User: The target is ribonuclease M5 from Eubacteriales Family XIII. Incertae Sedis. What chemical problem does its surface pose for this 64-residue minibinder?

Target: MVKAEANKAVDKLHIREAIVVEGRDDVDAVSKACDALIIATHGFGITGDTWALIEKAYDELGIIIMTDPDYSGEEIRRRLTAKFPNALHAYMPRSEAIRAGDIGVENAAPEAIRMALSKVHGISESSGRAAITMADLTELKLVGYVGSSTLRESVGAELGIGCGNGKAFLRKLNGFGISRADLEQVVTHL

Starting binder: MEGLSPAMRRLARRLIREMRRAIRAAGGRRRRILEAALREFRWHADNGIATLRMVRFYRRVAAD

Predicted complex (target, then binder):
Amino acid sequence: MVKAEANKAVDKLHIREAIVVEGRDDVDAVSKACDALIIATHGFGITGDTWALIEKAYDELGIIIMTDPDYSGEEIRRRLTAKFPNALHAYMPRSEAIRAGDIGVENAAPEAIRMALSKVHGISESSGRAAITMADLTELKLVGYVGSSTLRESVGAELGIGCGNGKAFLRKLNGFGISRADLEQVVTHL
Amino acid sequence: MEGLSPAMRRLARRLIREMRRAIRAAGGRRRRILEAALREFRWHADNGIATLRMVRFYRRVAAD
């Protein structure tokens, strides 16, 4: 896991990677939280020129994908990941991104943005696939119980991997290489 | 550029000139990257959200 390089600066987190966000208000919000190159996709359609710029940034700096915690944001993340498999992933918890029913990174406080960036993950190789099973999730009450969805949100926010239904959550845990021991530790200490 | 500080406006105008010069001299993939970079920077500058980090990165890209 690559953490953002925490500088001694009190006001802003310094980040080597370019941060890819969706739009103008996201750029404004993230720029208040950290010192980084920020590139916007400018909505659902990513132009060929924007793809080329992101590729340049990926090759020279690496990228962190920080899109809205909603359907469209996750679709953008999926497209970027397909092209840039070594991209790092920052997930803004929905609870930090909601304001008056509107969901977006732009709504998050600078501290929440810095926290999400401190928990970035890269895609792990296939060996992590064996670390956690659906049976493990059941045992830890992350699936199949009243309150499982709320628990997944809390655990996902703590781990910085986002959330989803049981299958999606399992895929994220194993895809990011979270160990059973680390998962259990987070669940028991919430 | 009305939302930028006077110092940042100065840097932004200089960078835009540098990027335009580099675009005129470039072809192929490099030209496409420079055009995207200029478009992205102008978008940030016009919205008053350009940063020194952006200026430094795009100046380096233009100087390649």
């Amino acid at each position: 896991m690559v953490k953002a390089e925490a500088n001694k600066a009190v006001d802003k987190l310094h980040i080597r990677e370019a941060i890819v966000v969706e739009g103008r208000d996201d750029v404004d919000a993230v720029s208040k939280a950290c010192d980084a190159l920020i590139i916007a996709t400018h909505g659902f359609g990513i132009t060929g020129d924007t793809w080329a710029l992101i590729e340049k940034a990926y090759d020279e700096l690496g990228i962190i994908i920080m899109t809205d915690p909603d359907y469209s944001g996750e679709e953008i993340r999926r497209r970027l990941t397909a092209k840039f498999p070594n991209a790092l992933h920052a997930y803004m918890p929905r609870s930090e991104a909601i304001r008056a029913g509107d969901i977006g990174v732009e709504n998050a406080a600078p501290e929440a943005i810095r926290m999400a960036l401190s928990k970035v993950h890269g895609i792990s190789e296939s060996s992590g696939r064996a670390a956690i099973t659906m049976a493990d999730l059941t045992e830890l009450k992350l699936v199949g119980y009243v309150g499982s969805s709320t628990l997944r949100e809390s655990v996902g926010a703590e781990l910085g991997i986002g959330c989803g239904n049981g299958k999606a959550f399992l895929r994220k845990l194993n895809g990011f290489g979270i160990s059973r021991a680390d998962l259990e530790q987070v669940v028991t200490h919430l | 550029m009305e939302g930028l500080s006077p110092a940042m406006r100065r840097l932004a105008r200089r960078l835009i000139r540098e990027m335009r010069r580099a675009i005129r001299a470039a072809g192929g993939r490099r030209r496409r990257i420079l055009e995207a970079a200029l478009r992205e920077f102008r978008w940030h500058a016009d919205n008053g959200i350009a940063t020194l980090r952006m200026v430094r990165f795009y100046r380096r890209v233009a100087a390649d």

Advisor: The site mixes hydrophobic and charged side chains across helices, a strand and loops. A binder must cover nonpolar surface while compensating any polar groups it takes out of water. All structures and binding effects described here come from computational prediction, not experiment.

User: Is the binder's p.Ile33Glu variant an improvement over the start?

Advisor: No, it's a predicted step backward, so the start remains the current lead. Ile33, in binder helix 2, rests against target Ala52. With glutamate, no reliable bound arrangement emerges, perhaps because a charge suits that nonpolar contact poorly.

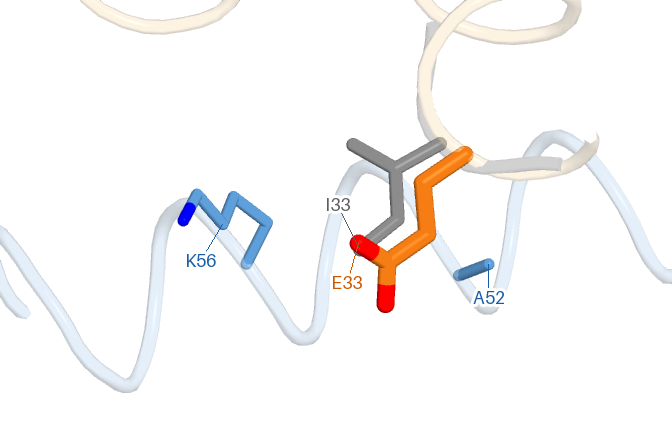
p.Ile33Glu overlaid on the earlier pose, with the old side chain gray, the new one orange, and target Ala52 and Lys56 blue. In every panel, a dashed line is a polar contact in that particular model; the text goes by what most predictions agree on, which may be fewer bonds.

User: Any binding benefit from p.Arg32Ser?

Advisor: Yes, a large predicted benefit. Arg32 in helix 2 only grazes target Asp49, whereas serine hydrogen-bonds to it. A short hydroxyl seems to fit here better than a long cation. Other contacts shift too, including a new salt bridge from binder Arg53 to target Asp35. This variant becomes the current lead.

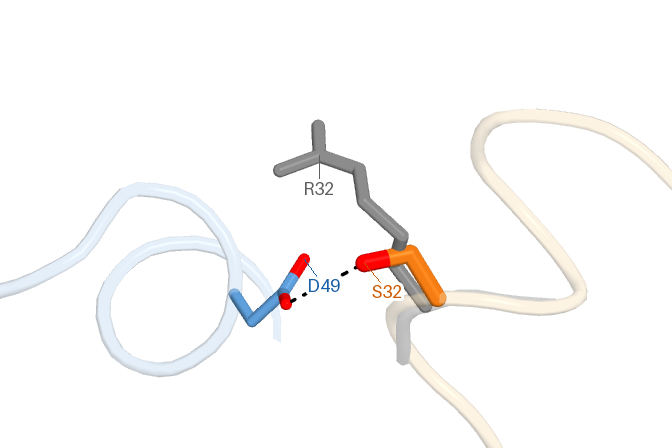
p.Arg32Ser with target Asp49, the old binder overlaid on the new pose.

User: What does p.Arg60His do to the strength of the complex?

Advisor: It weakens it sharply in the prediction. Arg60, in binder helix 3, lies against target Glu60 and forms a salt bridge with it. Histidine, shorter and mostly neutral, offers just a hydrogen bond, and binder Arg53 also loses its bridge to target Asp35. The lost charge pairs may explain the drop. Arg60 stays.

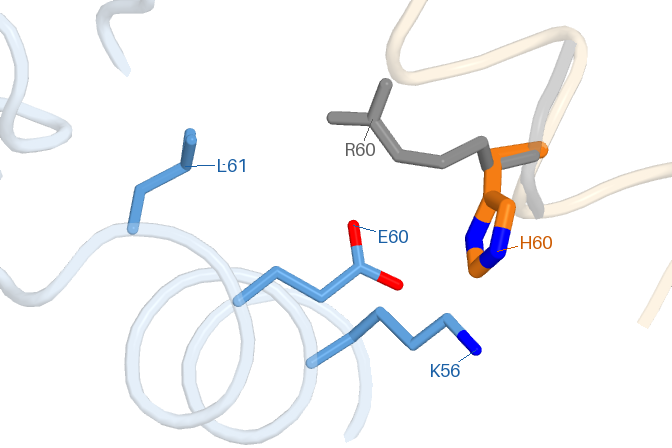
p.Arg60His with target Lys56, Glu60 and Leu61.

User: Would you expect p.Ser32Tyr with p.His44Tyr to loosen the binder's hold?

Advisor: Yes, the modelled hold loosens greatly, and neither is kept. Tyr32 trades serine's hydrogen bond to target Asp49 for one to its backbone, and leans on Gly48 and Asp49. Tyr44 retains histidine's contact with target Val27 and bonds to the backbone of Ile38 and Ala40. However, binder Trp43 loses target Val27, and binder Ala37 and Val61 lose target Leu53. The added bulk may displace neighbors, though neither mutation can be blamed alone.

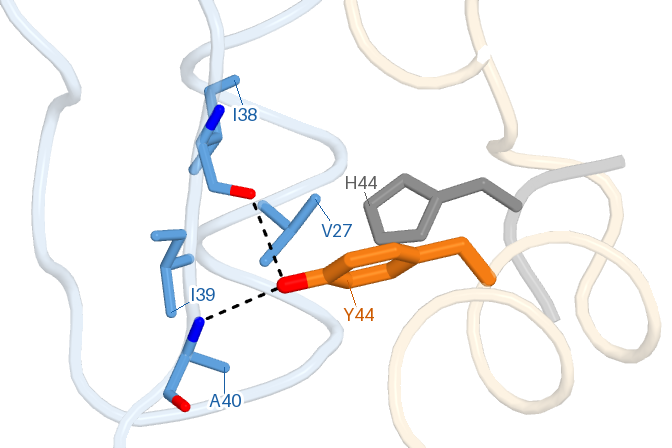
p.His44Tyr with target Val27, Ile38, Ile39 and Ala40.

User: Compare p.Ile33Gln with the current lead: which binds more tightly?

Advisor: The current lead does, by prediction, and is retained. Ile33 touches target Asp49 and Ala52, while glutamine keeps only Ala52. Both polar replacements fare worse, suggesting a preference for a hydrophobic side chain.

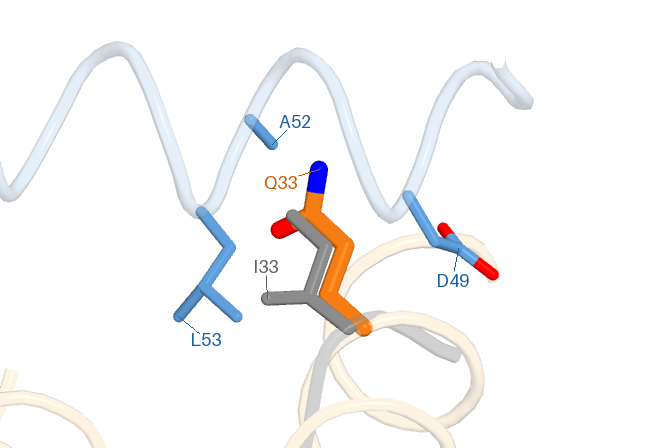
p.Ile33Gln with target Asp49, Ala52 and Leu53.

User: Is p.Arg60Tyr an improvement?

Advisor: No, predicted binding worsens, so arginine stays. Tyrosine gives up the salt bridge to target Glu60 and only brushes that residue and Lys56. As with histidine, losing the positive charge plausibly matters.

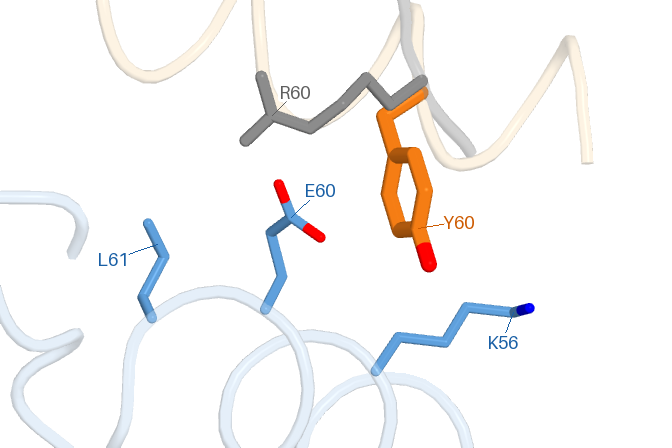
p.Arg60Tyr with target Lys56, Glu60 and Leu61.

User: Any benefit from p.Glu40His?

Advisor: None. It's a major predicted liability and is dropped. Glu40 in helix 2 sits against target His42 and hydrogen-bonds to it. The histidine variant cannot be placed with confidence, which suggests that its ring cannot stand in for the carboxylate.

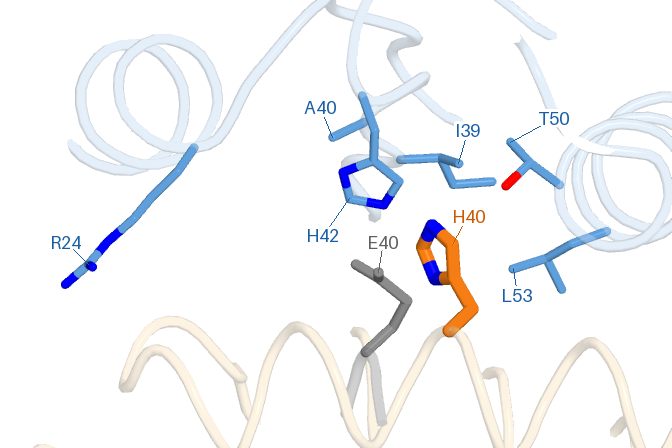
p.Glu40His with target residues including Arg24, Ala40 and His42.

User: What does p.Trp43Ser do to the complex?

Advisor: It is predicted to weaken it severely, so tryptophan stays. Trp43 in helix 2 covers target Arg24 and Val27, whereas serine leaves the binding geometry uncertain. It is probably too small to replace that broad ring.

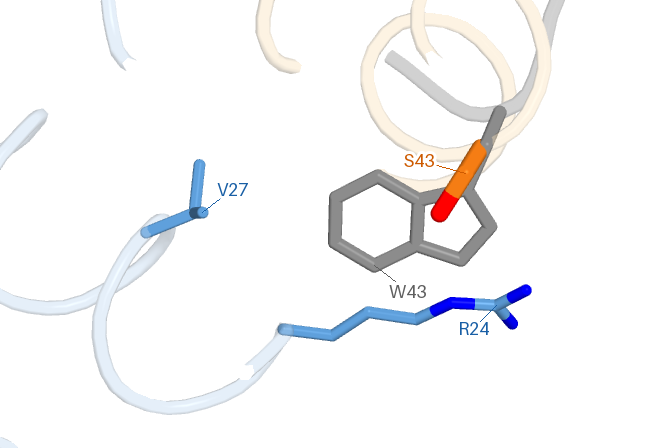
p.Trp43Ser with target Arg24 and Val27.

User: Would you expect p.Asp64Gln to loosen the hold?

Advisor: Yes, the computed hold loosens, and Asp64 is kept. This terminal binder residue scarcely reaches target Lys56 in the current lead, while glutamine hydrogen-bonds to both Lys56 and Glu60. The contacts don't explain this round.

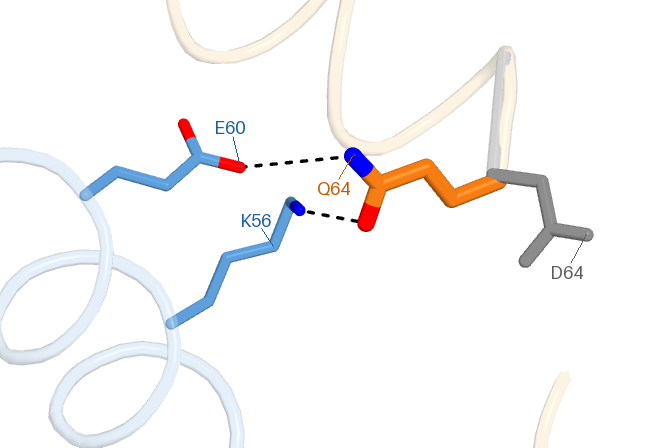
p.Asp64Gln with target Lys56 and Glu60.

User: Which binds more tightly, p.Ala36Tyr or the current lead?

Advisor: The variant is predicted to, and becomes the current lead. Ala36 in helix 2 touches only target Asp49. Tyrosine spans Asp49, Thr50 and Leu53 and hydrogen-bonds to Thr50, apparently suiting a patch that is partly polar and partly greasy. Target Leu53 also changes partners, from binder Ala37 and Val61 to Phe57 and Tyr58.

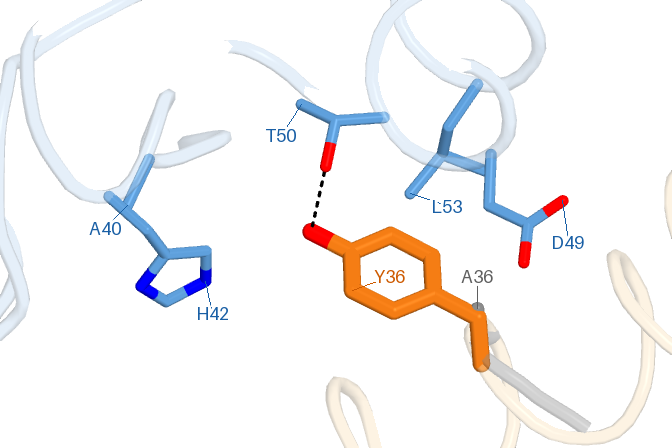
p.Ala36Tyr with target residues including Asp49, Thr50 and Leu53.

User: Is p.Asp64Tyr an improvement on that?

Advisor: No, it's a large predicted step backward, so aspartate stays. In the current lead, binder Asp64 forms a salt bridge with target Lys56, despite the like charge of target Glu60 nearby. Tyrosine hardly meets Lys56. Losing the charge may contribute, although glutamine also fares worse in a design lacking that bridge.

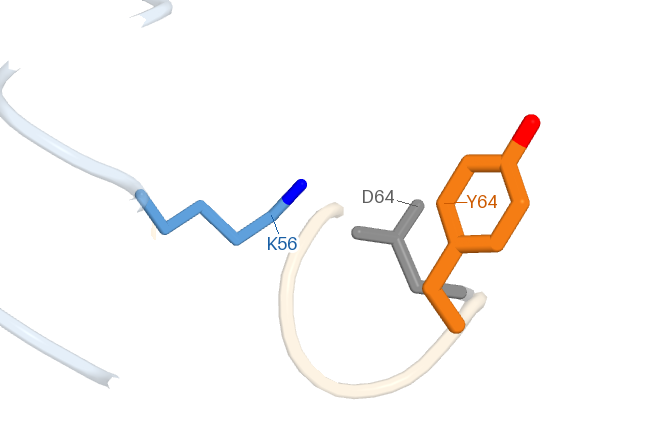
p.Asp64Tyr with target Lys56.

User: Any binding benefit from p.Phe57Val?

Advisor: None. The predicted cost is heavy, and Phe57 stays. Its ring reaches from helix 3 to target Leu37, Leu53, Lys56 and Ala57. Valine yields no dependable placement, so hydrophobicity without that reach seems insufficient.

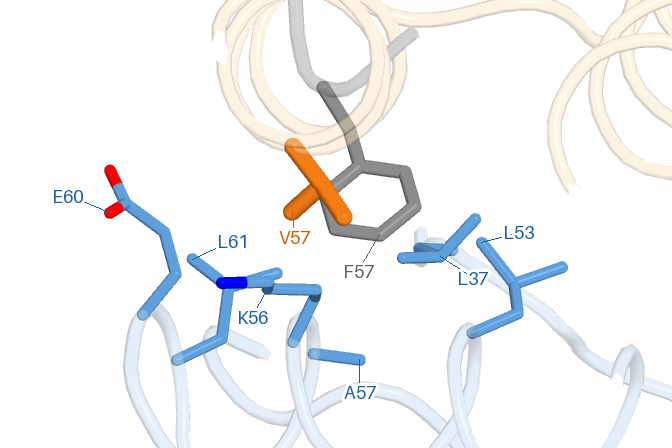
p.Phe57Val with target residues including Leu37, Leu53, Lys56 and Ala57.

User: What does p.Tyr36Met do to the strength of the complex?

Advisor: It greatly weakens the modelled complex, so tyrosine remains. Methionine still touches target Asp49 and Leu53 but loses both the packing and the hydrogen bond with Thr50. Binder Glu40 also stops resting against target His42. Neither alanine nor methionine engages Thr50, which may explain tyrosine's advantage.

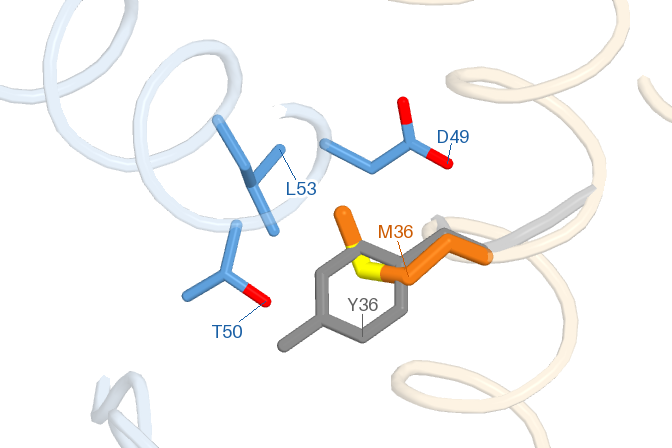
p.Tyr36Met with target Asp49, Thr50 and Leu53, the old binder overlaid on the new pose.

User: Would you expect p.Arg53Lys with p.Met54Thr to loosen the hold?

Advisor: No, the predicted hold tightens, and both join the current lead. In helix 3, Arg53 forms a salt bridge with target Asp35 and touches Ala36 and Leu37. Lysine instead hydrogen-bonds to target His14 and the backbone of Ile15 and Asp35, lying along Asp35 and Ala36. Its compact charged tip may suit these loops. Binder position 54 makes little contact either way. Meanwhile, binder Ile49 gains target Val27 and Asp28, and binder Thr51 hydrogen-bonds to target Asp35. This round cannot apportion credit between the mutations.

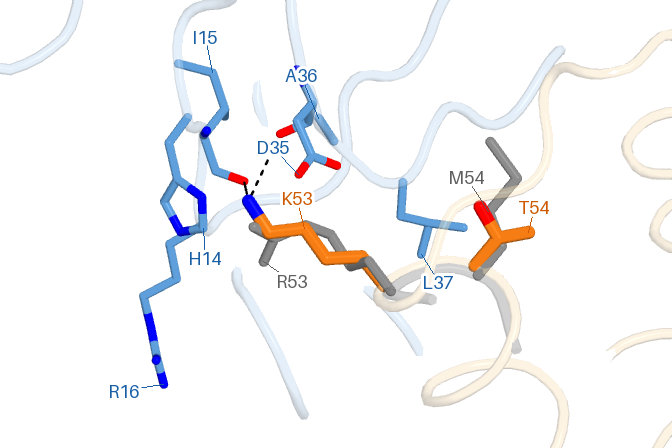
p.Arg53Lys and p.Met54Thr with target residues including His14, Ile15, Asp35 and Leu37.

User: Which binds more tightly, the current lead or a variant with p.Lys53Glu and p.Phe57Arg?

Advisor: The current lead, by a wide predicted margin, so neither is kept. The variant has no trustworthy bound structure. Glutamate cannot donate Lys53's hydrogen bonds to the target loops, and arginine brings charge where Phe57 meets target Leu37 and Leu53. Either or both could be responsible.

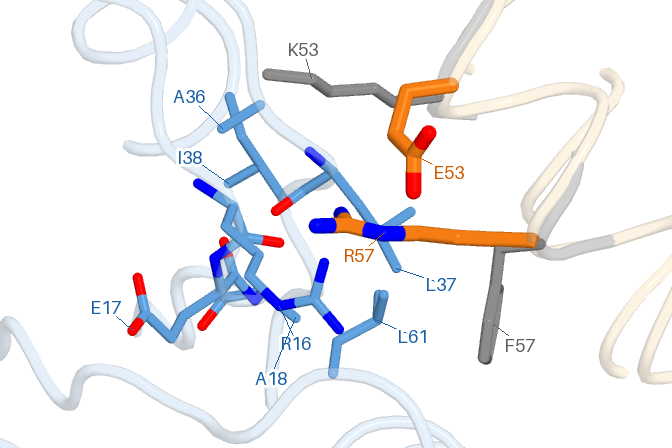
p.Lys53Glu and p.Phe57Arg overlaid on the earlier pose, with target residues including Arg16, Ala36, Leu37 and Leu61.

User: Is p.Tyr58Arg an improvement?

Advisor: No, predicted binding is far worse, and tyrosine stays. Tyr58 in helix 3 lies against target Leu53, while the arginine variant's placement is unresolved. A flexible cation is probably a poor substitute for a ring beside leucine.

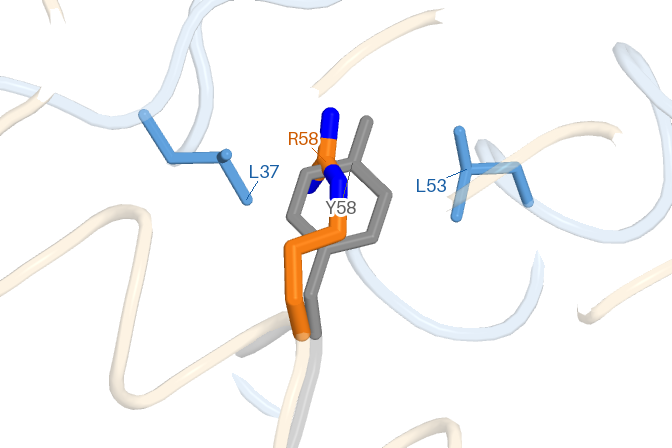
p.Tyr58Arg with target Leu37 and Leu53.

User: Which design ranks best overall?

Advisor: The one carrying p.Arg32Ser, p.Ala36Tyr, p.Arg53Lys and p.Met54Thr. It is predicted to bind far better than the start, with a confidently modelled interface.

Its sequence: MEGLSPAMRRLARRLIREMRRAIRAAGGRRRSILEYALREFRWHADNGIATLKTVRFYRRVAAD

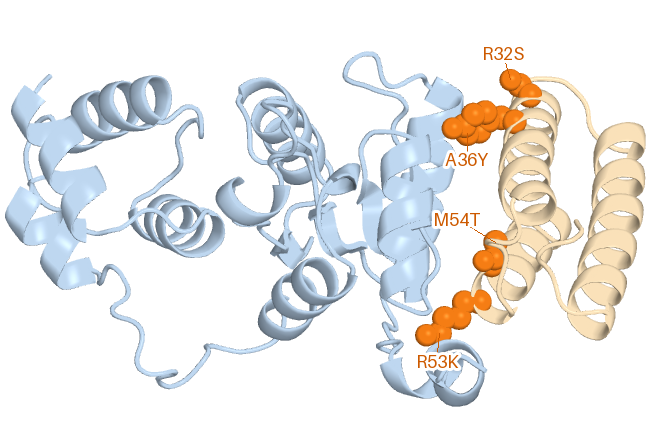
The whole final complex, with the target pale blue, the binder pale orange and side chains that differ from the start as orange spheres.

User: What does this target want from a binder?

Advisor: Along binder helix 2, the predictions favor a small hydrogen-bonding Ser32 for target Asp49, hydrophobic Ile33 for Ala52, and Tyr36 for Thr50 and Leu53. They also favor acidic Glu40 facing target His42 and Arg24, and broad Trp43 over Arg24 and Val27.

On helix 3, they favor aromatic Phe57 and Tyr58 at the patch formed by target Leu37 and Leu53, and positive Arg60 near target Glu60. Binder Lys53, tested alongside Thr54, supplies hydrogen bonds to the target loops, and aspartate is preferred at binder position 64.

The predictions argue against shrinking the aromatic residues, putting charge on nonpolar contacts, or installing tyrosines at binder positions 32 and 44 together. Extra hydrogen bonds alone do not ensure better predicted binding.